User: An aspartate on a helix of the target, a DUF4167 domain-containing protein from Archangiaceae, meets two arginines of an antibody Fv. How should I read comparisons between mutants of this Fv?

Target: MTSAPQDTPQQPLTDEQKAEQYAQKIREHLEAARQLAADAGQLALHHGHAEATRRYVQLGKQLEFSEKIRGHAETADMRSYRHTEG

Starting Fv: VH: QVQLQQSGPRLVRPSQTLSLTCAISGDSVSRRGTAWSWIRQSPSRGLEWLGRTNYIFTWKNDYAVSVKSRITVNPDTSRNQFTLQLNSVTPEDTALYYCARSGGGSSFFERNSLAYWGQGTLVTVSS VL: QSALTQPASVSGSPGQSITISCTGTSSDDVFEFGVNWYQQHPDKAPKVLLYEVSKRASGVSSRFSGSKSGNTASLTISGLQAEDQADYHCSSVLDGYQIVFGGGTKLTVL

Folding the sequences together gives this model.
Amino acid sequence: MTSAPQDTPQQPLTDEQKAEQYAQKIREHLEAARQLAADAGQLALHHGHAEATRRYVQLGKQLEFSEKIRGHAETADMRSYRHTEG
Amino acid sequence: QVQLQQSGPRLVRPSQTLSLTCAISGDSVSRRGTAWSWIRQSPSRGLEWLGRTNYIFTWKNDYAVSVKSRITVNPDTSRNQFTLQLNSVTPEDTALYYCARSGGGSSFFERNSLAYWGQGTLVTVSS
Amino acid sequence: QSALTQPASVSGSPGQSITISCTGTSSDDVFEFGVNWYQQHPDKAPKVLLYEVSKRASGVSSRFSGSKSGNTASLTISGLQAEDQADYHCSSVLDGYQIVFGGGTKLTVL
Repeated sequence: MTSAPQDTPQQPLTDEQKAEQYAQKIREHLEAARQLAADAGQLALHHGHAEATRRYVQLGKQLEFSEKIRGHAETADMRSYRHTEG
Repeated sequence: QVQLQQSGPRLVRPSQTLSLTCAISGDSVSRRGTAWSWIRQSPSRGLEWLGRTNYIFTWKNDYAVSVKSRITVNPDTSRNQFTLQLNSVTPEDTALYYCARSGGGSSFFERNSLAYWGQGTLVTVSS
Repeated sequence: QSALTQPASVSGSPGQSITISCTGTSSDDVFEFGVNWYQQHPDKAPKVLLYEVSKRASGVSSRFSGSKSGNTASLTISGLQAEDQADYHCSSVLDGYQIVFGGGTKLTVL
């Protein structure tokens, strides 16, 4: 039995809280990448660069699929944390 | 929430310039990932996209091939609006004119849709 | 001359399903950057129904669905209702950023 002091300036995050933060940070980066892919695709389309447009459109679709995987991974991870505490 | 309010004359003489304004509320004309278009509709040609302006690192304009020699679309960030100028009009330019905003967000496809429309302005070109 | 061809009219009875076609007139894949569908009631502005072939815009009923096969895109309306009586327009984005529309289809609900 240990009485941990609670007077530190900042409480350390639990592993569950850290995992949640990483999952949300990955979501933010994927969203930023999706926006950039859409911008690049629009610019390529404006200039009539058809092949580049196709590739950026495809990239945007792959990033959308990656966000699905990230969401499923987060859901599975949070379920595991909560069952062991239950 | 986004609303587009059109204004401008309803009668224009041949050879003159047709000028219309689309005032934007609930959004910014400079919003990343959106495009601001003009479309017209007539019984003989149906819906016809005329052109757009959008901000992709800088302002970019795209114009329909059929009108590109006569058209200008300009954003006005200070008044939060955008305008159509169509030069050297003829009676064949008589139509119902709409302004529209694209969809937004992270989707290339949404950005190429016409998601919000103004109320329409019937412009007659006649002597 | 439109790059996209639609039938001039289609009719159906309440509760039926109907399909409106939109066909490219060239050998190029006119739908590689998607197809959009718009509904227009009389004296109203068009309203976006679908984008990216089959994705519904916000607030659009699941009775509206879209598909594409080859150079033909299709809008299907299931469980037809009187309020569905309107004009329907397909649209695509071509290289060089040219937005094109089909000629429109008048749907009559009997």

Reply: All structures and effects on binding here are model predictions, with no assay behind them. HC and LC mark the binder's heavy and light chains, each numbered sequentially rather than by an antibody scheme. That aspartate is target D39, salt-bridged to HC R32 and HC R111. Each mutant is compared with the parent sequence, the best design so far.

User: HC R32 also rests on target Q35, and LC V93 on target L45. Does HC R32L with LC V93T represent an improvement in binding?

Reply: No, a large predicted regression. No reliable pose emerges, so the new contacts are unknown. Leucine cannot form the salt bridge, which may contribute.

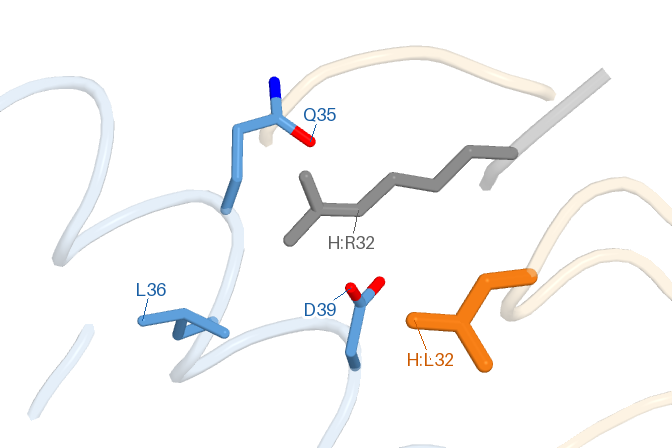
HC R32L is shown near target Q35 and D39, with the old side chain gray, the new one orange and target residues blue. These views use one predicted model apiece and draw its polar contacts as dashes; the discussion ignores those that don't recur across predictions.

User: HC F108 covers target G41, L45, T53 and V57, and LC Y97 touches target L45. Is HC F108T with LC Y97L better, worse or the same?

Reply: Far worse in the prediction, with no trustworthy placement. Glycine leaves room on a helix surface, which a ring probably fills better than threonine, though neither edit is isolated.

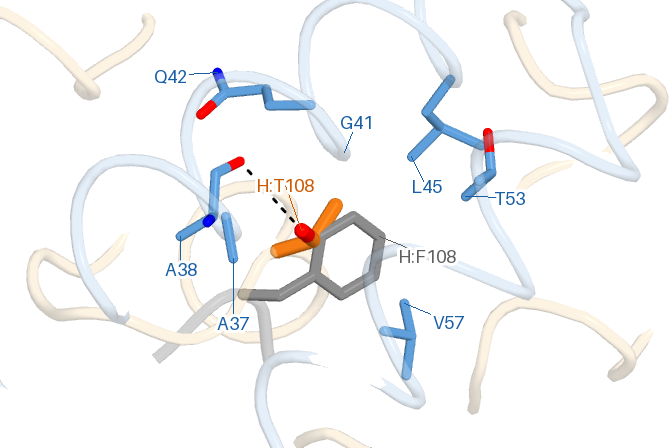
HC F108T is shown with target G41, L45, T53 and V57.

User: HC F109 lies against target V57 and K61, and HC R111 contacts target A38 and D39. Does HC F109G with HC R111L render the binder less effective?

Reply: Yes, it is predicted to be far less effective. The pose is uncertain, but losing a ring and a charge together plausibly removes too much.

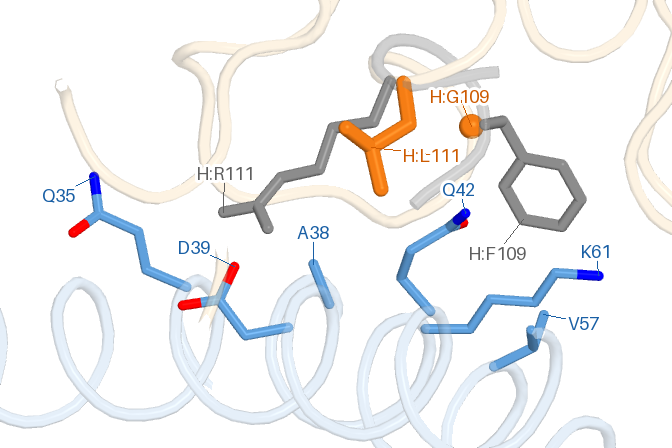
HC R111L and HC F109G appear beside target A38, D39, V57 and K61.

User: Does LC Y97G, which removes a ring lying on target L45, make this a weaker binder?

Reply: No, a stronger one by prediction, and it becomes the parent sequence. LC G97 forms a backbone-to-backbone hydrogen bond with target L45. A small, flexible residue may let the loop settle closer.

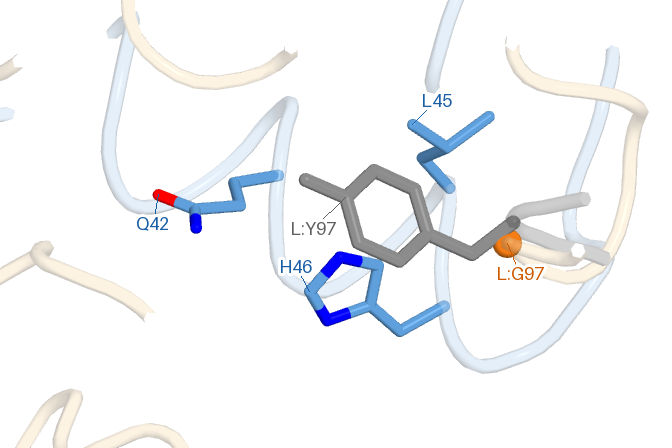
LC Y97G is shown with target Q42, L45 and H46.

User: HC S106 touches target R34 and Q35, and LC E32 salt-bridges target R54. Is HC S106K with LC E32L an upgrade?

Reply: No, a predicted downgrade. The lysine adds packing against target E31, and LC E52 pairs with target K61, but the leucine only grazes target R54. The lost salt bridge may outweigh those gains.

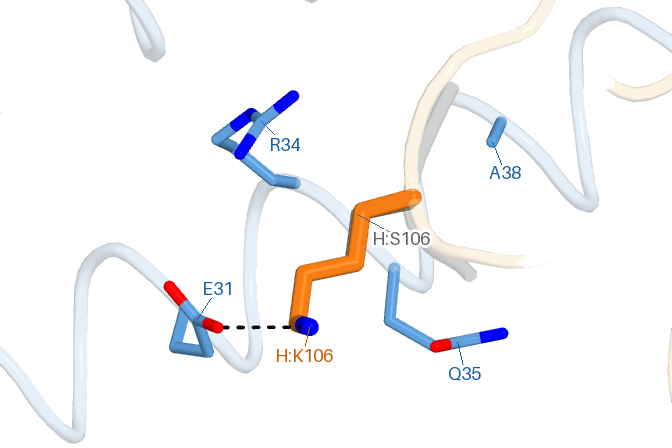
HC S106K is shown with target E31, R34 and Q35.

User: HC R32 contacts target Q35 and D39, and HC F109 contacts target V57 and K61. Does HC R32L with HC F109W improve binding?

Reply: No, the model predicts a large regression. Leucine hardly reaches target D39, tryptophan keeps only target V57, and several other HC contacts disappear. Both mutants carrying HC R32L fare badly, which suggests that the charge matters, without isolating it.

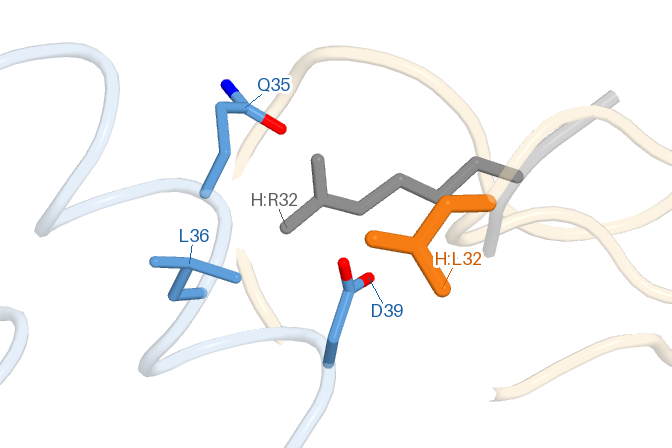
HC R32L appears beside target Q35, L36 and D39.

User: LC E52 just brushes target K61. Is LC E52R better, worse or the same as the parent sequence?

Reply: About the same in predicted binding, so it is not kept. Arginine pairs with target E64 but sits near the positive target K61, so attraction and repulsion may cancel.

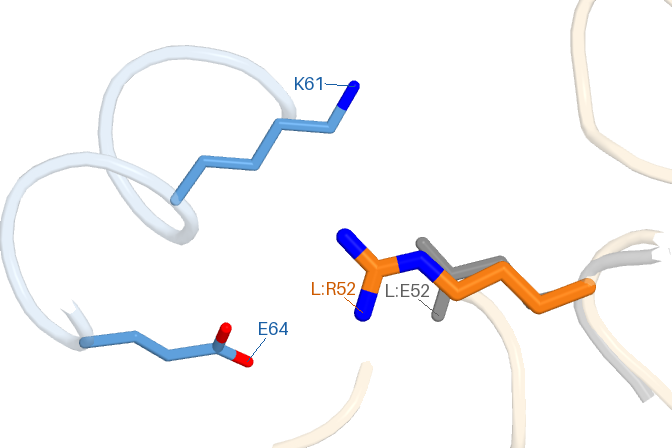
LC E52R is shown with target K61 and E64.

User: LC E32 pairs with target R54, and LC F33 covers target L45, T53 and R54. Does LC E32V with LC F33L render the binder less effective?

Reply: No, it is modelled as about equally effective, and the parent sequence stays. Valine rests on target R54, and leucine retains only target T53. LC D95 takes over the salt bridge, perhaps compensating.

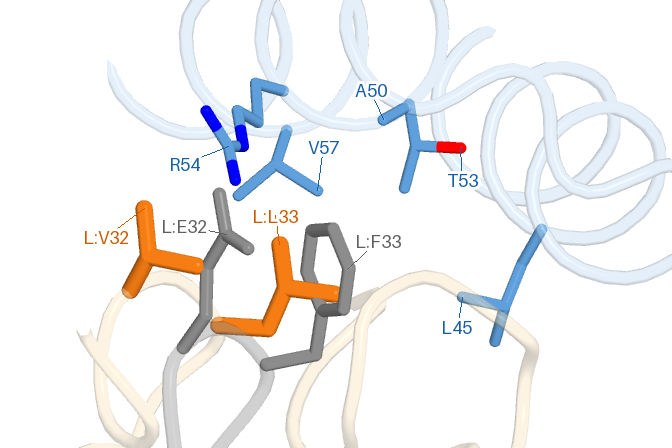
LC F33L and LC E32V appear beside target L45, T53 and R54.

User: HC N54 skims target Q42 and H46, while HC S106 touches target R34 and Q35. Does HC N54R with HC S106P make a weaker binder?

Reply: No, predicted binding is essentially unchanged, and neither is kept. Arginine settles against target Q42 and proline adds packing on target E31, without evident benefit.

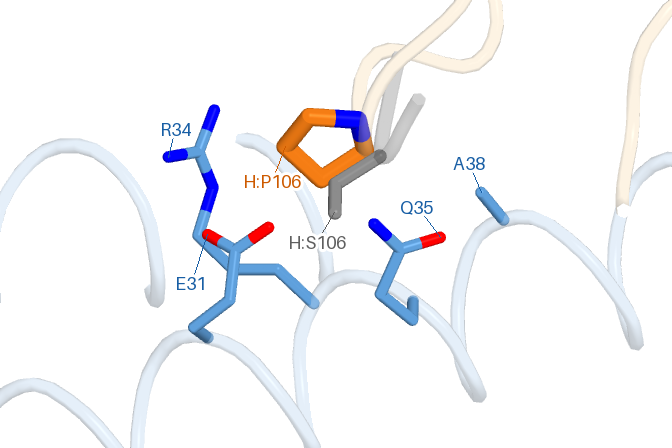
HC S106P is shown with target E31, R34 and Q35.

User: HC A35 grazes target Q42, and HC R111 engages target A38, D39 and Q42. Is HC A35S with HC R111H an upgrade?

Reply: No, a computed downgrade. Serine makes no stable contact, and histidine keeps only packing on target Q42. Shorter and mostly neutral, it probably cannot replace arginine's salt bridge.

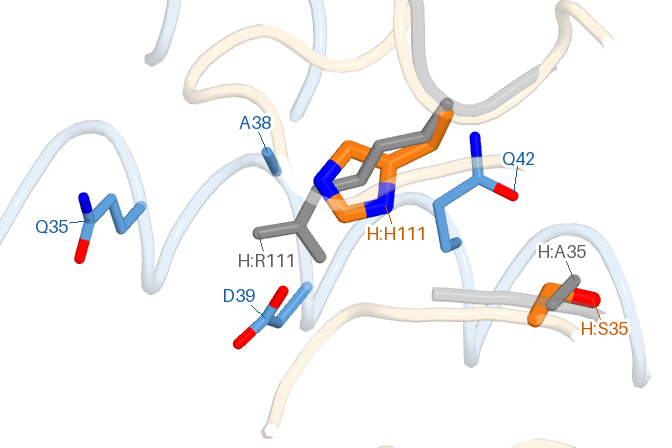
HC R111H and HC A35S appear beside target A38, D39 and Q42.

User: HC F57 scarcely meets target L36. Does HC F57M represent an improvement?

Reply: No, predicted binding is neither better nor worse, so the parent sequence stands. Methionine finds no lasting contact, suggesting a peripheral position.

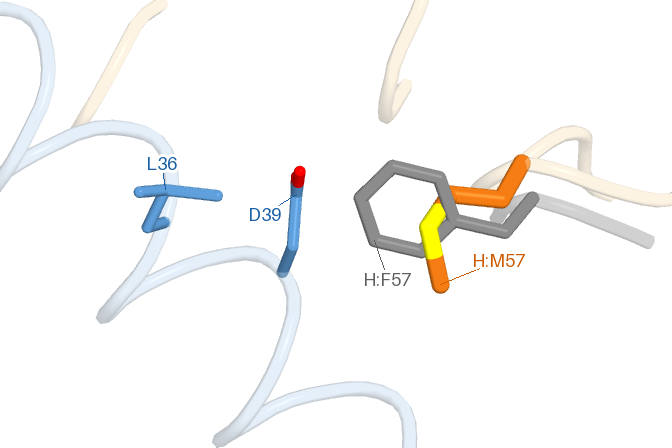
HC F57M is shown with target L36 and D39.

User: HC R111 engages target A38, D39 and Q42, and LC G97 hydrogen-bonds to the backbone of target L45. Is HC R111W with LC G97Y better, worse or the same?

Reply: Far worse, by prediction. Tryptophan touches target Q42 and hydrogen-bonds to target D39, but offers no charge. Tyrosine lies on target H46, and the backbone bond is gone. Either loss could contribute.

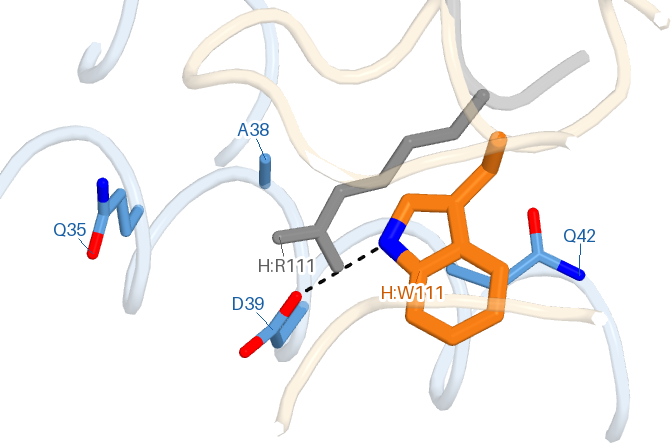
HC R111W is shown with target A38, D39 and Q42.

User: HC K60 rests on target H46 and H47, and LC D95 on target G48 and A50. Does HC K60L with LC D95I render the binder less effective?

Reply: No, it is predicted to be more effective, and both edits join the parent sequence. Leucine contacts target L43 and H46, while isoleucine keeps target G48 and A50. These largely uncharged patches may prefer hydrophobic partners, though the credit cannot be divided.

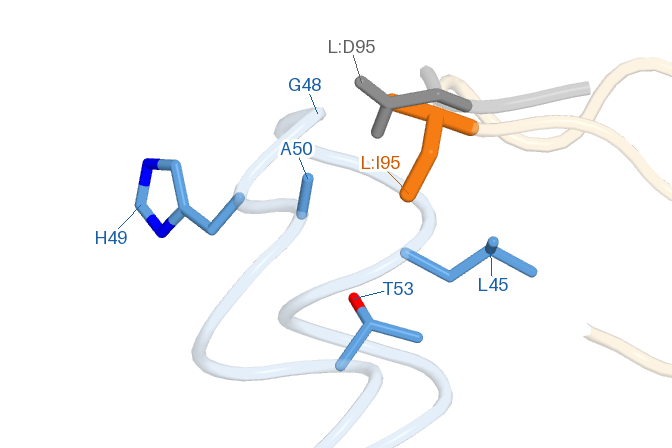
LC D95I appears beside target L45, G48 and A50.

User: HC N54 brushes target Q42, and HC N61 brushes target H46. Does HC N54Y with HC N61Q make a weaker binder?

Reply: No, a stronger one in the model, and both carry forward. Tyrosine lies against target Q42, while glutamine still only grazes target H46. HC I56 shifts from target Q42 to L43, and LC F33 regains target L45. The ring's broader surface may help, but it is not tested alone.

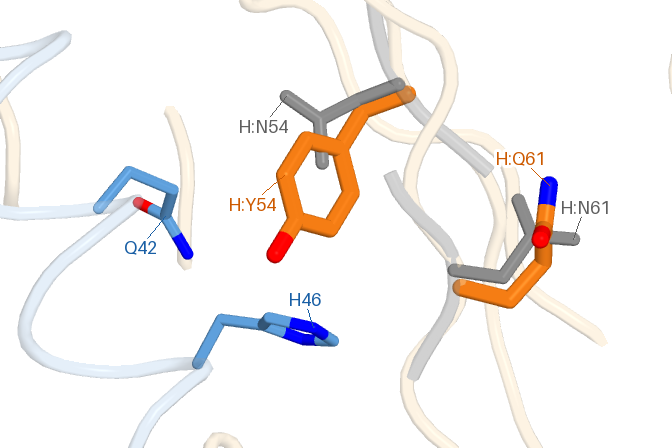
HC N54Y and HC N61Q are shown with target Q42 and H46.

User: LC G97 now makes only faint contact with target L45. Is LC G97Y an upgrade?

Reply: No, a predicted downgrade. Tyrosine leans on target L45 and other contacts appear, so the contacts do not explain the result. Glycine's backbone freedom may be what suits this loop.

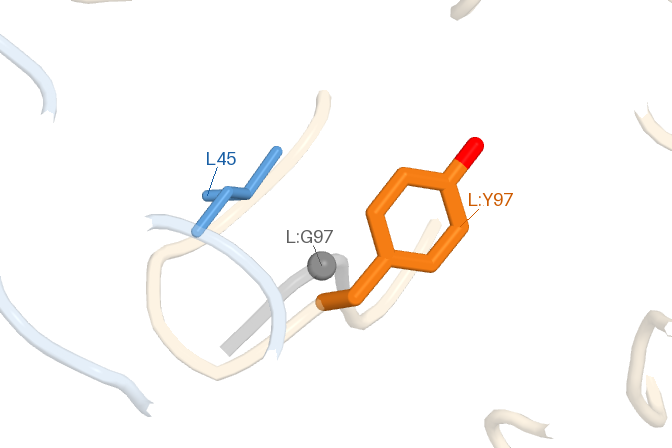
LC G97Y is shown with target L45.

User: HC R32 contacts target Q35 and D39, and HC I56 touches target D39 and L43. Does HC R32H with HC I56F improve binding?

Reply: No, a predicted regression. Histidine offers target D39 a hydrogen bond in place of a salt bridge, and phenylalanine trades target L43 for Q42. Lost charge or poorer hydrophobic packing could be responsible.

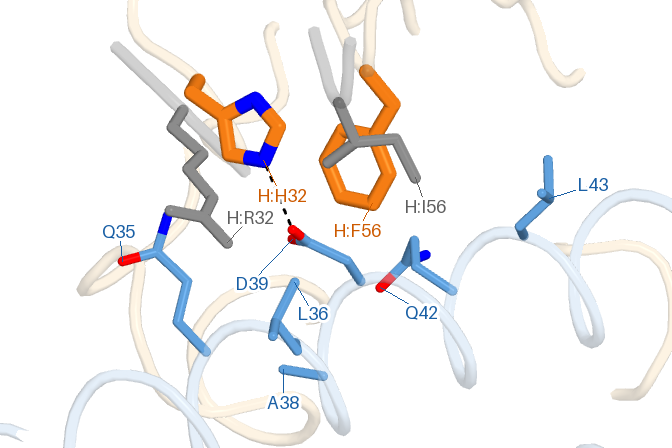
HC I56F and HC R32H appear beside target D39, Q42 and L43.

User: HC Y54 rests on target Q42, and HC I56 on target D39 and L43. Is HC Y54R with HC I56G better, worse or the same?

Reply: Worse, as computed. Arginine stays against target Q42 and adds a hydrogen bond, but glycine holds no contact, and LC K55 loses its salt bridge to target E64. Removing the ring, the isoleucine or both probably loosens the packing.

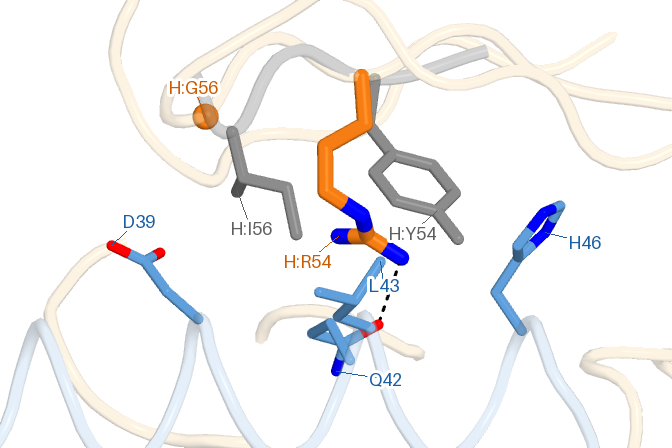
HC Y54R and HC I56G are shown with target D39, Q42 and L43.

User: Which design ranks best overall?

Reply: The one carrying HC N54Y, K60L and N61Q with LC D95I and Y97G. It is predicted to bind far better than the start, with a confidently modelled interface.

Final Fv: VH: QVQLQQSGPRLVRPSQTLSLTCAISGDSVSRRGTAWSWIRQSPSRGLEWLGRTYYIFTWLQDYAVSVKSRITVNPDTSRNQFTLQLNSVTPEDTALYYCARSGGGSSFFERNSLAYWGQGTLVTVSS VL: QSALTQPASVSGSPGQSITISCTGTSSDDVFEFGVNWYQQHPDKAPKVLLYEVSKRASGVSSRFSGSKSGNTASLTISGLQAEDQADYHCSSVLIGGQIVFGGGTKLTVL

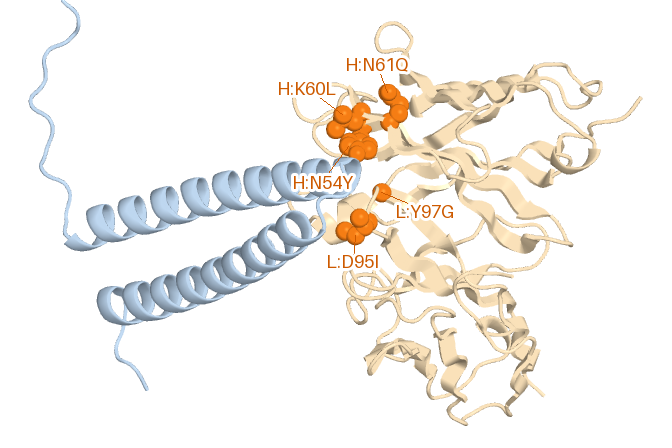
The whole final complex shows the target in pale blue, the binder in pale orange and side chains that differ from the start as orange spheres.

User: What does this target want from a binder?

Reply: The predictions favor arginines at HC 32 and HC 111 flanking target D39, and rings at HC 108 and HC 109 over the patch around target L45 and V57, though that evidence comes from paired edits. LC F33 shares this patch but tolerates leucine alongside LC E32V. Further polar contacts link HC N112 to target Q42, HC D62 to target H46, LC E32 to target R54 and LC K55 to target E64.

They also favor tyrosine at HC 54 against target Q42, together with glutamine at HC 61, and aliphatic side chains at HC 56, HC 60 and LC 95, facing target L43, H46 and A50 respectively. Glycine suits LC 97, with neighboring LC G96 making the backbone hydrogen bond to target L45 in the final design. They argue against tyrosine at LC 97, stripping the rings from HC 108 and HC 109, and neutral replacements for either arginine at target D39.